# Side-chain changes in a nanobody against a regulator of ribonuclease activity B domain

The target is a regulator of ribonuclease activity B domain-containing protein from Gammaproteobacteria.

Target sequence: MNFPDDTDGDVLRSLDESGFDFSKPTTIDFNIDFVSWPPHPDAISKLKEFAGAVEIYEPDEEYSGYVLFNIHQILSYELVIDTQENVTTLMAEYGGVCESWGVFS

Starting nanobody, numbered sequentially along the chain: QVQLVESGGGMVQPGGSLRLSCAASGFTFRRSLMSWVRRAPGKGPEWVSTIRPRTLTTNYADSVKGRFTISRDNAKNTLYLQMNSLKPEDTALYYCAAQDGKTFDQHWGQGTQVTVSS

Backbone model:
């Protein structure tokens, strides 16, 4: 498969090279970083409305906190780009950015 | 430094059981998806099982479903695979794999050998 020459395309290319099956739905995790912790409760409520459920990963001494949601769909470049853009727009007023995603294969 | 050290492999007769362990250090275990992957002689890697870091949701390859149980102890940074009803086709080098839930960086152990033969 041909993917764009950017960070998201690199991940998709790596998955293709490892034999990932793009023809069936999979769980895709999206991470949201926030400029301050904890995120505003309204941000969490809006994310739950968008995705149904979220996972909250508290910061520790080594790592910042983040919020995770997932969707179960056919993985594509357009899907991951659109999802990151839509969620970043939704989270912007709360200082949230969705710029990392992955699948566990 | 990231380390994944598998243990618990060995030789066992068909129908037997083994429990594999994977000791992890040098990365954030509690946020990482953990997996078992196996490589049989002359074959490529075959995914066996995964366990998610927070929900603890598990998934299994059809070939092992009902016979193998993946589990983790986040307090001990340890991953387990309980393998029951072992078959000759389960003979393989079993690797522990970690994928960070934030960066999705992947790490692999060196594997532990499981041999199922009469």
């Amino acid at each position: 498969m041909n993917f764009p020459d950017d960070t998201d395309g690199d991940v998709l290319r790596s998955l293709d090279e490892s034999g990932f099956d793009f023809s069936k739905p999979t769980t895709i995790d999206f991470n949201i970083d926030f400029v301050s912790w904890p995120p505003h409760p309204d941000a969490i409520s809006k994310l739950k409305e968008f995705a149904g459920a979220v996972e909250i990963y508290e910061p520790d001494e080594e790592y910042s906190g983040y919020v995770l949601f997932n969707i179960h769909q056919i993985l594509s470049y357009e899907l991951v780009i659109d999802t990151q853009e839509n969620v970043t727009t939704l989270m912007a007023e709360y200082g949230g950015v969705c710029e990392s995603w992955g699948v566990f294969s | 430094q990231v380390q994944l050290v598998e243990s618990g492999g060995g030789m066992v007769q068909p129908g037997g059981s083994l429990r594999l362990s994977c000791a992890a250090s040098g990365f954030t275990f509690r946020r990482s998806l953990m997996s078992w992957v196996r490589r049989a002689p002359g074959k490529g890697p075959e995914w066996v099982s995964t366990i998610r870091p927070r929900t603890l949701t598990t998934n299994y390859a059809d070939s092992v479903k009902g016979r193998f149980t993946i589990s983790r102890d986040n307090a001990k940074n340890t991953l387990y695979l309980q393998m029951n009803s072992l078959k000759p086709e389960d003979t393989a080098l079993y690797y522990c794999a970690a994928q960070d839930g934030k960066t999705f960086d992947q790490h692999w152990g060196q594997g532990t050998q499981v041999t199922v033969s009469s």

All structures and binding outcomes here are computed predictions rather than measurements.

## Round 1: D100I

The starting nanobody is the first reference. Its D100, in CDR3, only grazes target F104. How would you characterise the impact of D100I on the bound state?

The bound state is predicted to be destabilised, so the reference stays. The variant cannot be placed reliably on the target, and the aspartate's faint contact does not explain the loss.

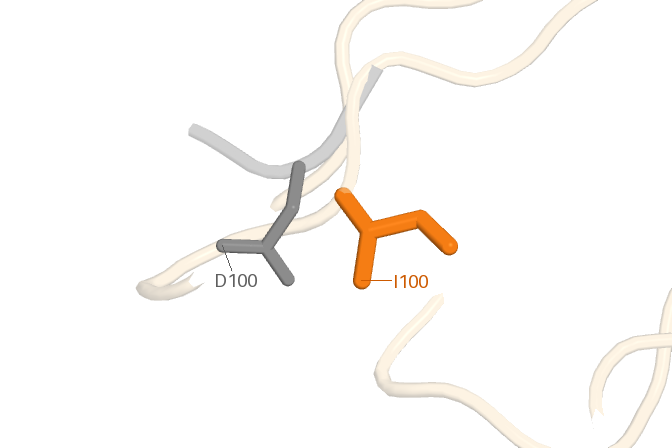
D100I laid onto the reference pose, with the old side chain gray and the new one orange; target residues, blue in other close-ups, are too distant to be drawn. Each close-up shows one of several predicted models, with close polar atoms joined by dashes; the text follows the consensus of the predictions, so the two can differ.

## Round 2: K102Y

Binder K102, in CDR3, forms a salt bridge with target D33, rests against N31 and Y66, and makes backbone hydrogen bonds to N31 and S100. Would you expect K102Y to loosen the binder's hold?

Yes, the modelled hold loosens, and K102 is retained. No dependable bound structure emerges. Tyrosine cannot supply a positive charge opposite target D33, which is a likely part of the cost.

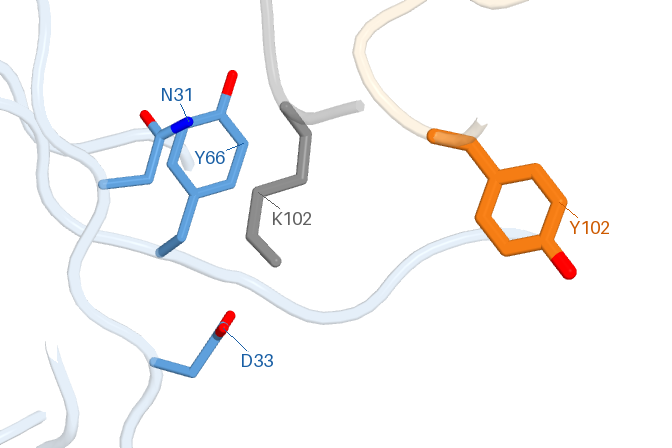
K102Y laid onto the reference pose, with target N31, D33 and Y66.

## Round 3: R54I

In CDR2, binder R54 lies against target E55 and Y57 and hydrogen bonds to the backbone of I56. If R54I were adopted, would it be worth keeping?

Yes, predicted binding improves greatly, and this variant becomes the reference. I54 still lies against E55 and Y57, and its backbone hydrogen bonds to E55. Elsewhere, binder R31 gains hydrogen bonds to the backbone of target E58 and S64, and binder V37 meets target F104, while target N31 loses its bond with binder G101 and its packing with K102. A compact hydrophobic side chain may suit the surface by Y57 better than a long charged one, letting the whole binder settle differently.

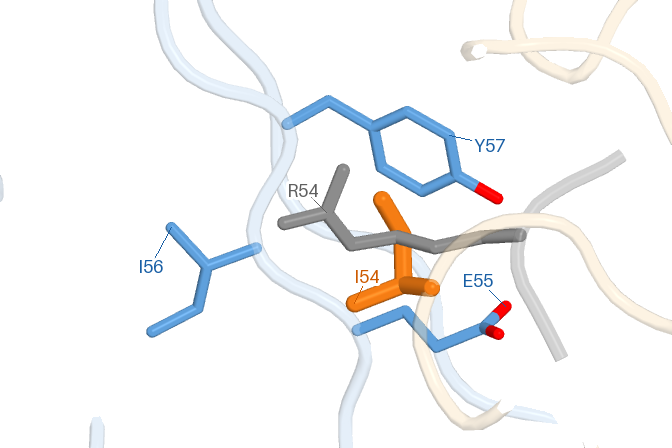
R54I with target E55, I56 and Y57.

## Round 4: F104Y

The binder's own F104, in CDR3, sits on a patch of target strands formed by D29, N31, S100, W101 and G102. Does F104Y favour binding or disfavour it?

It strongly disfavours predicted binding and is dropped. Y104 hydrogen bonds to target N31 but keeps its packing only with W101 and G102. Other contacts shift, and binder V37 leaves target F104. Accommodating the hydroxyl probably displaces a closely fitted ring, at a price the new bond does not repay.

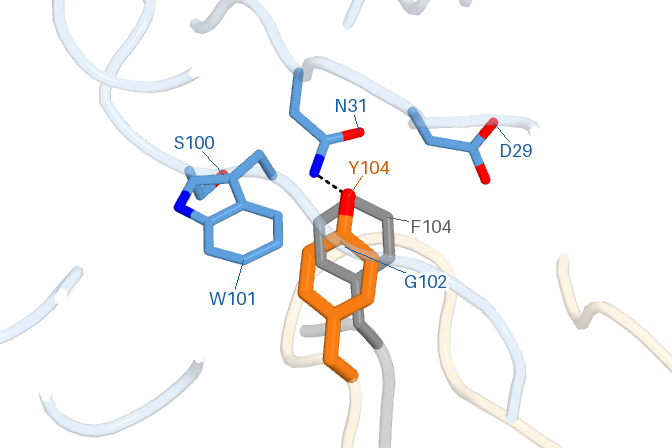
F104Y with target D29, N31, S100, W101 and G102.

## Round 5: F104Q

Here the same binder ring, spanning target D29, N31 and S100 through G102, gives way to glutamine. Would the F104Q variant bind better or worse than the reference?

Worse, according to the prediction, so phenylalanine stays. Q104 merely brushes target W101, G102 and V103, and binder V37 again parts from target F104. A flexible polar side chain seems unable to cover this patch as a flat nonpolar ring does.

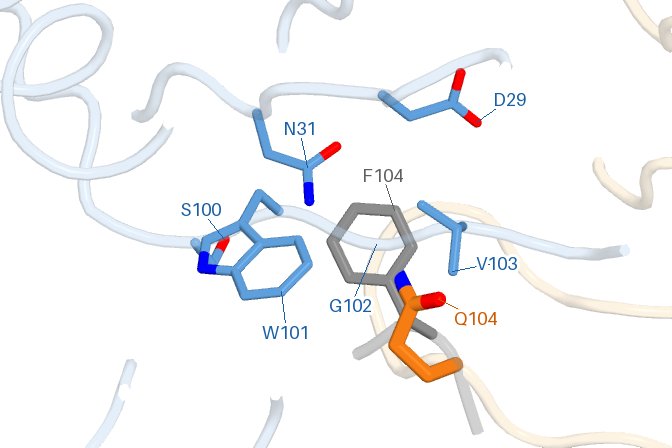
F104Q with target D29, N31, S100, W101, G102 and V103.

## Round 6: Q106I

Binder Q106, in CDR3, leans on target F104. Does Q106I weaken the interaction?

No, the computed interaction is essentially unaffected, and the reference keeps Q106. I106 leans on the same ring. Binder Q99 gains a hydrogen bond to the backbone of target V103, while binder I54 loses its backbone bond to E55. Either side chain apparently supplies adequate packing at position 106.

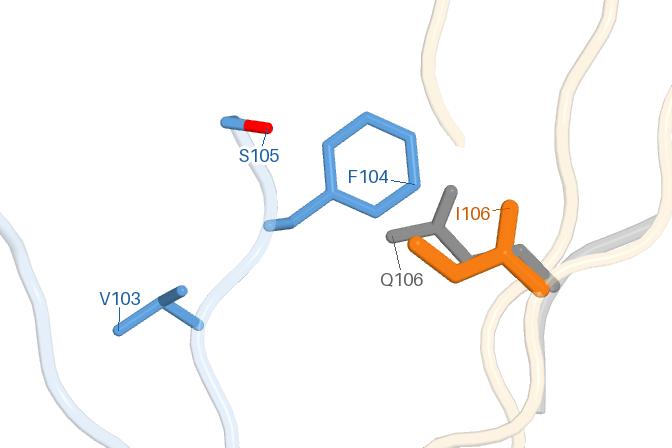
Q106I with target V103, F104 and S105.

## Round 7: R30Y

In CDR1, binder R30 forms a salt bridge with D60 in a target loop. How would you characterise the impact of R30Y on the bound state?

Its predicted stability is about the same, and the change is not carried forward. Y30 hydrogen bonds to D60, while binder R31 loses its bond to target S64, and binder I54 and T55 lose their backbone bonds to E55. A positive charge at position 30 appears dispensable.

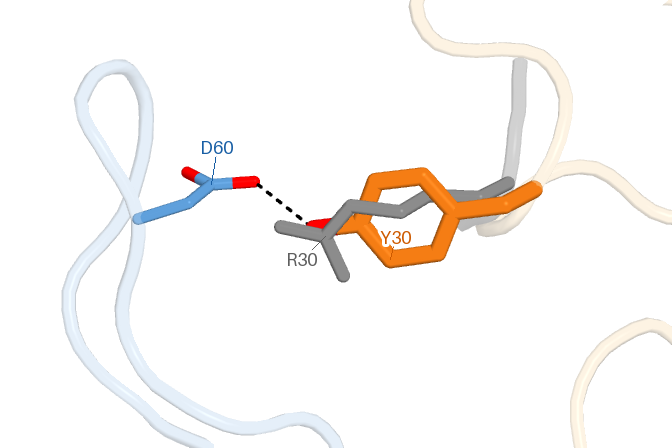
R30Y with target D60.

## Round 8: R31K

Next in CDR1, binder R31 packs against target Y57 and Y66 and hydrogen bonds to the backbone of E58 and S64. Would you expect R31K to loosen the binder's hold?

No, it tightens the predicted hold and joins R54I in the reference. K31 keeps the Y57 and E58 contacts, gives up those with S64 and Y66, and takes over the D60 salt bridge from binder R30. Binder K102 also reaches target Y63. Lysine's smaller charged tip may fit better between the E58 backbone and the D60 carboxylate.

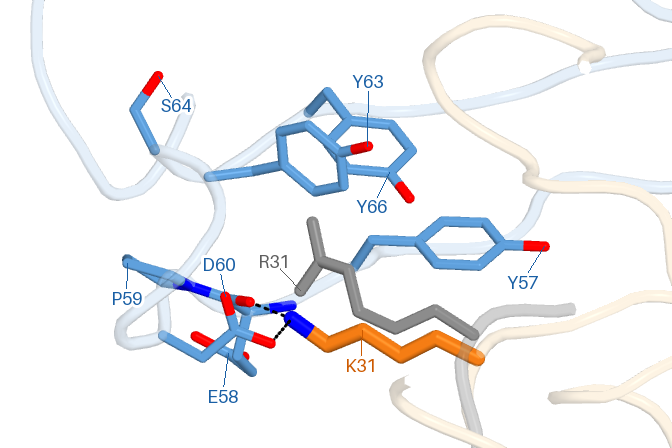
R31K with target Y57, E58, P59, D60, Y63, S64 and Y66.

## Round 9: A97T

Binder A97, at the base of CDR3, nestles against target F104. If A97T were adopted, would it be worth keeping?

No, predicted binding declines, and alanine remains. T97 hardly reaches target F104, and binder Q99 loses its packing on that ring. Binder F104 also slips off target N31. The larger, branched threonine probably disturbs a fit that has room for little more than a methyl group.

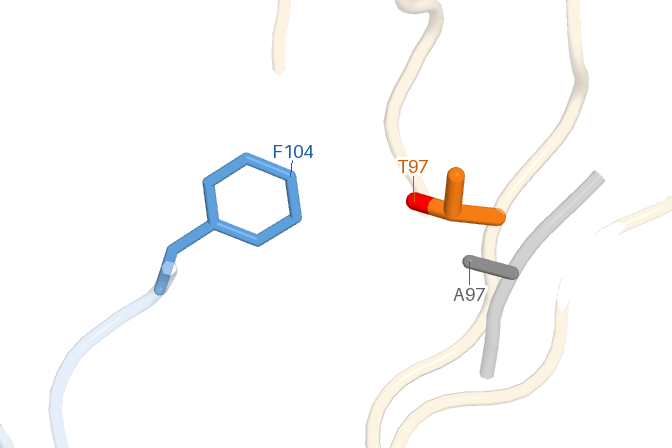
A97T with target F104.

## Round 10: K31F

Binder K31 touches target Y57, hydrogen bonds to the E58 backbone and pairs with the charge of D60. Does K31F favour binding or disfavour it?

It disfavours modelled binding by a wide margin, so lysine stays. F31 retains only the Y57 contact. Binder I54 and T55 lose their backbone bonds to target E55, and binder K102 leaves Y63. This acidic loop seems to call for a positive hydrogen bond donor, which lysine and arginine provide and phenylalanine cannot.

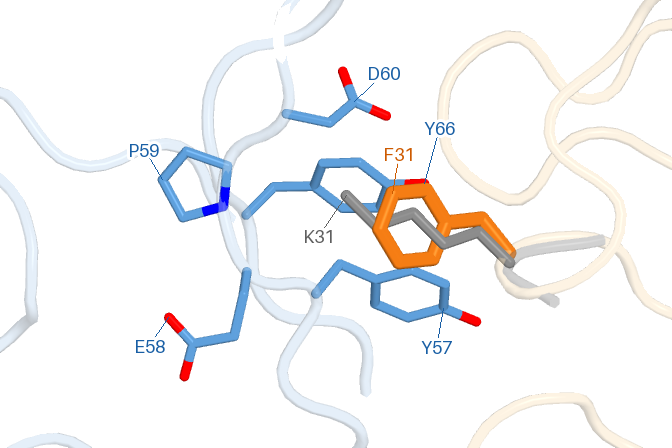
K31F with target Y57, E58, P59, D60 and Y66.

## Round 11: Q106Y

Binder Q106 still rests on target F104, near the end of the target chain. Would the Q106Y variant bind better or worse than the reference?

It is predicted to bind worse and is set aside. Yet Y106 packs against target F104 and S105 and hydrogen bonds to the backbone of V103, F104 and S105. Binder I54 loses its backbone bond to E55, but that also happens without penalty in Q106I. The contacts do not explain this result, and a richer set of them is no guarantee of improvement.

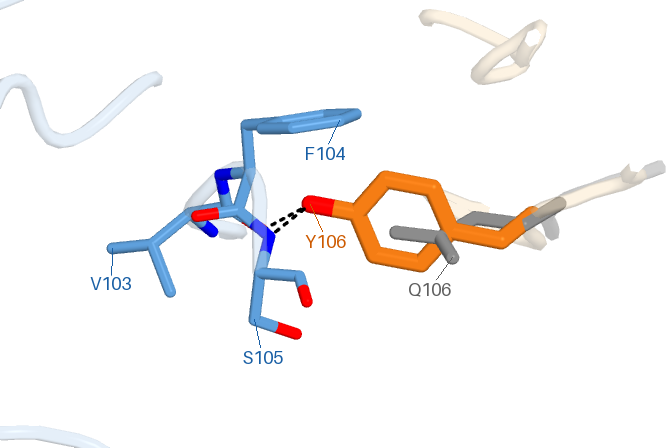
Q106Y with target V103, F104 and S105.

## Round 12: Q99V

Binder Q99, in CDR3, is another of the residues surrounding target F104. Does Q99V weaken the interaction?

Yes, the computed interaction weakens, and Q99 is kept. V99 still touches target F104, but that ring loses binder S35, V37 and W47 and meets binder F104 instead, while W47 shifts to target S105. Glutamine's length and unbranched stem may help seat the target ring against the nanobody's framework.

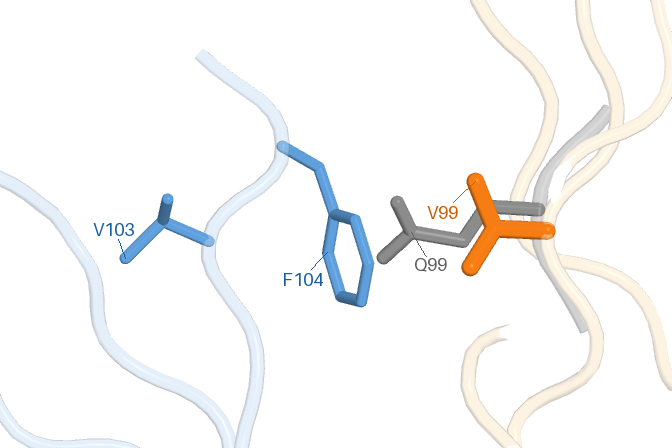
Q99V with target V103 and F104.

## Round 13: D100R

In the current reference, binder D100 lies against target Y63 and hydrogen bonds to it. How would you characterise the impact of D100R on the bound state?

The modelled bound state is severely destabilised, and the reference stands. No trustworthy placement is found, so the new contacts are unknown. Although the target is acidic, this spot may need a short hydrogen bond acceptor, which neither arginine nor isoleucine offers.

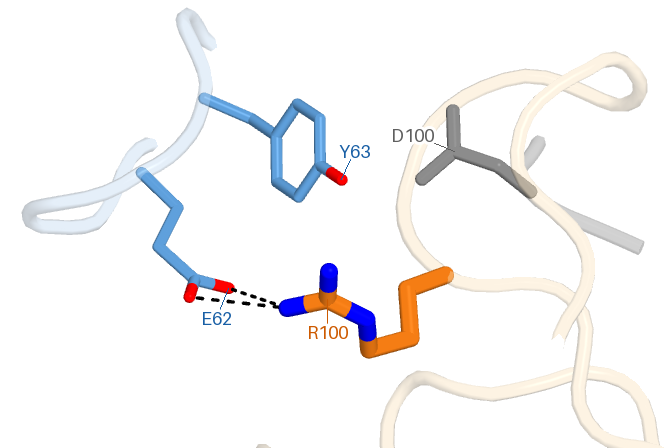
D100R with target E62 and Y63.

## Round 14: R52N

Binder R52, in CDR2, forms salt bridges with target D29 and E55 and also packs against E55. Would you expect R52N to loosen the binder's hold?

Yes, the predicted hold loosens sharply, so arginine stays. The variant's position on the target is too uncertain to interpret. Asparagine is short and neutral, and presumably cannot link these acidic residues on separate strands.

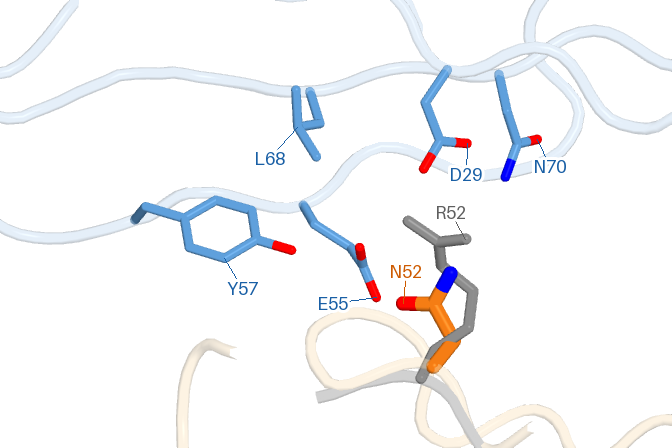
R52N laid onto the reference pose, with target D29, E55, Y57, L68 and N70.

## Round 15: Q99W

This round puts tryptophan in place of binder Q99, which flanks target F104. If Q99W were adopted, would it be worth keeping?

No, predicted binding falls steeply, and the change is discarded. W99 still contacts target F104, and the only loss elsewhere is binder I54's backbone bond to E55, so the contacts leave the size of the drop unexplained. Taken with Q99V, it suggests that this position prefers a slender polar side chain to a branched or bulky hydrophobic one.

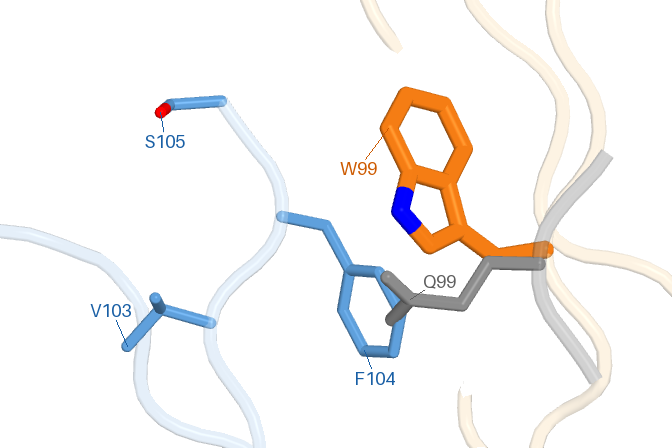
Q99W with target V103, F104 and S105.

## Round 16: G101L

Binder G101, in CDR3, makes only glancing contact with target N31, Y66 and L68. Does G101L favour binding or disfavour it?

It favours predicted binding and enters the reference alongside R54I and R31K. L101 packs against target L68 and makes a backbone hydrogen bond to N31. Binder Q99 and Q106 gain bonds to the backbone of target V103 and S105 respectively, while binder I54 and T55 lose their backbone bonds to E55. Leucine probably fills space over the target strands that glycine leaves empty.

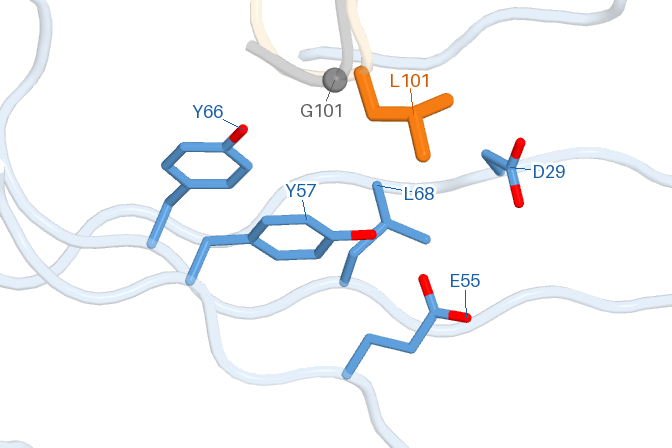
G101L with target D29, E55, Y57, Y66 and L68.

## Round 17: D100S

Binder D100 touches and hydrogen bonds to target Y63, while sitting near the like charge of target E62. Would the D100S variant bind better or worse than the reference?

Worse, in the prediction, so aspartate remains. The serine makes no lasting target contact. Binder L101 gains contact with target D29, but binder L33 leaves target F104 and Q106 loses its bond to S105. Serine may be too short to reach Y63, and that contact seems to outweigh any repulsion from E62.

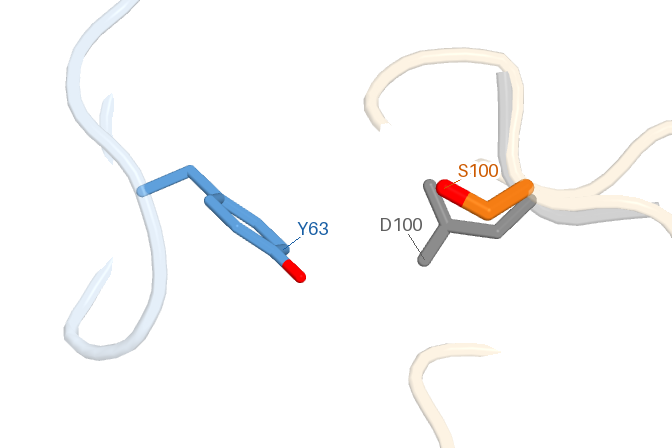
D100S with target Y63.

## Round 18: T103V

Binder T103, in CDR3, also rests against target Y63. Does T103V weaken the interaction?

No, the modelled interaction is much the same, and the reference keeps threonine. The valine rests on Y63 too, although binder L33 loses contact with target F104, and binder F104 with target S100. Threonine and valine are similar in shape, which suggests that the hydroxyl matters little here.

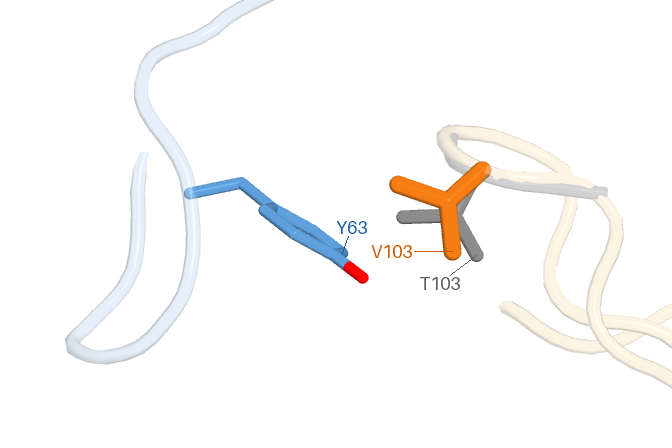
T103V with target Y63.

## The final design

The best design in the series carries R31K, R54I and G101L. It is predicted to bind far better than the start, and its interface is modelled with confidence.

Final sequence: QVQLVESGGGMVQPGGSLRLSCAASGFTFRKSLMSWVRRAPGKGPEWVSTIRPITLTTNYADSVKGRFTISRDNAKNTLYLQMNSLKPEDTALYYCAAQDLKTFDQHWGQGTQVTVSS

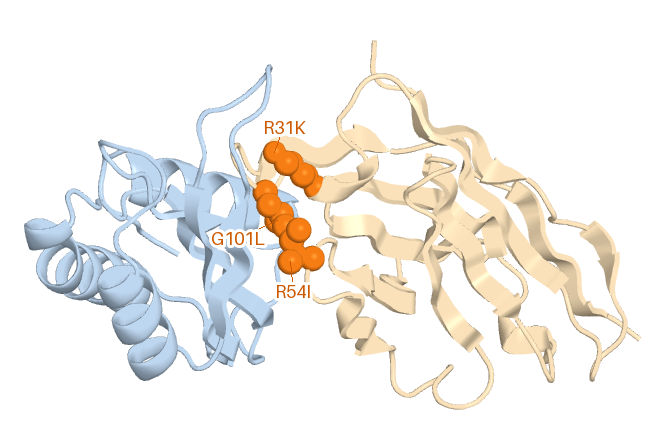
The whole final complex, with the target pale blue, the binder pale orange and the side chains that differ from the start as orange spheres.

## What this target wants from a binder

The predictions favour positive charges placed against particular target acids: binder R52 with D29 and E55, K102 with D33, and K31 with D60. Each neutral replacement tried at these positions lowers predicted binding, and lysine outranks arginine at 31. Charge alone is a poor guide, however, since binder D100, beside target Y63, is preferred to arginine, isoleucine and serine.

Over the target strands, the predictions favour nonpolar side chains that fit: binder I54 against E55 and Y57, L101 against L68, and F104 across the patch around W101 and G102. Tyrosine and glutamine are both best avoided in place of that phenylalanine.

The target's own F104 is cradled by binder L33, S35, V37, W47, A97, Q99, Q106 and W108. Here the predictions favour a small residue at 97 and glutamine at 99, and count against threonine at 97, valine or tryptophan at 99, and tyrosine at 106. The tolerated changes, R30Y, T103V and Q106I, each keep contact with the same target residue and leave predicted binding about where it is.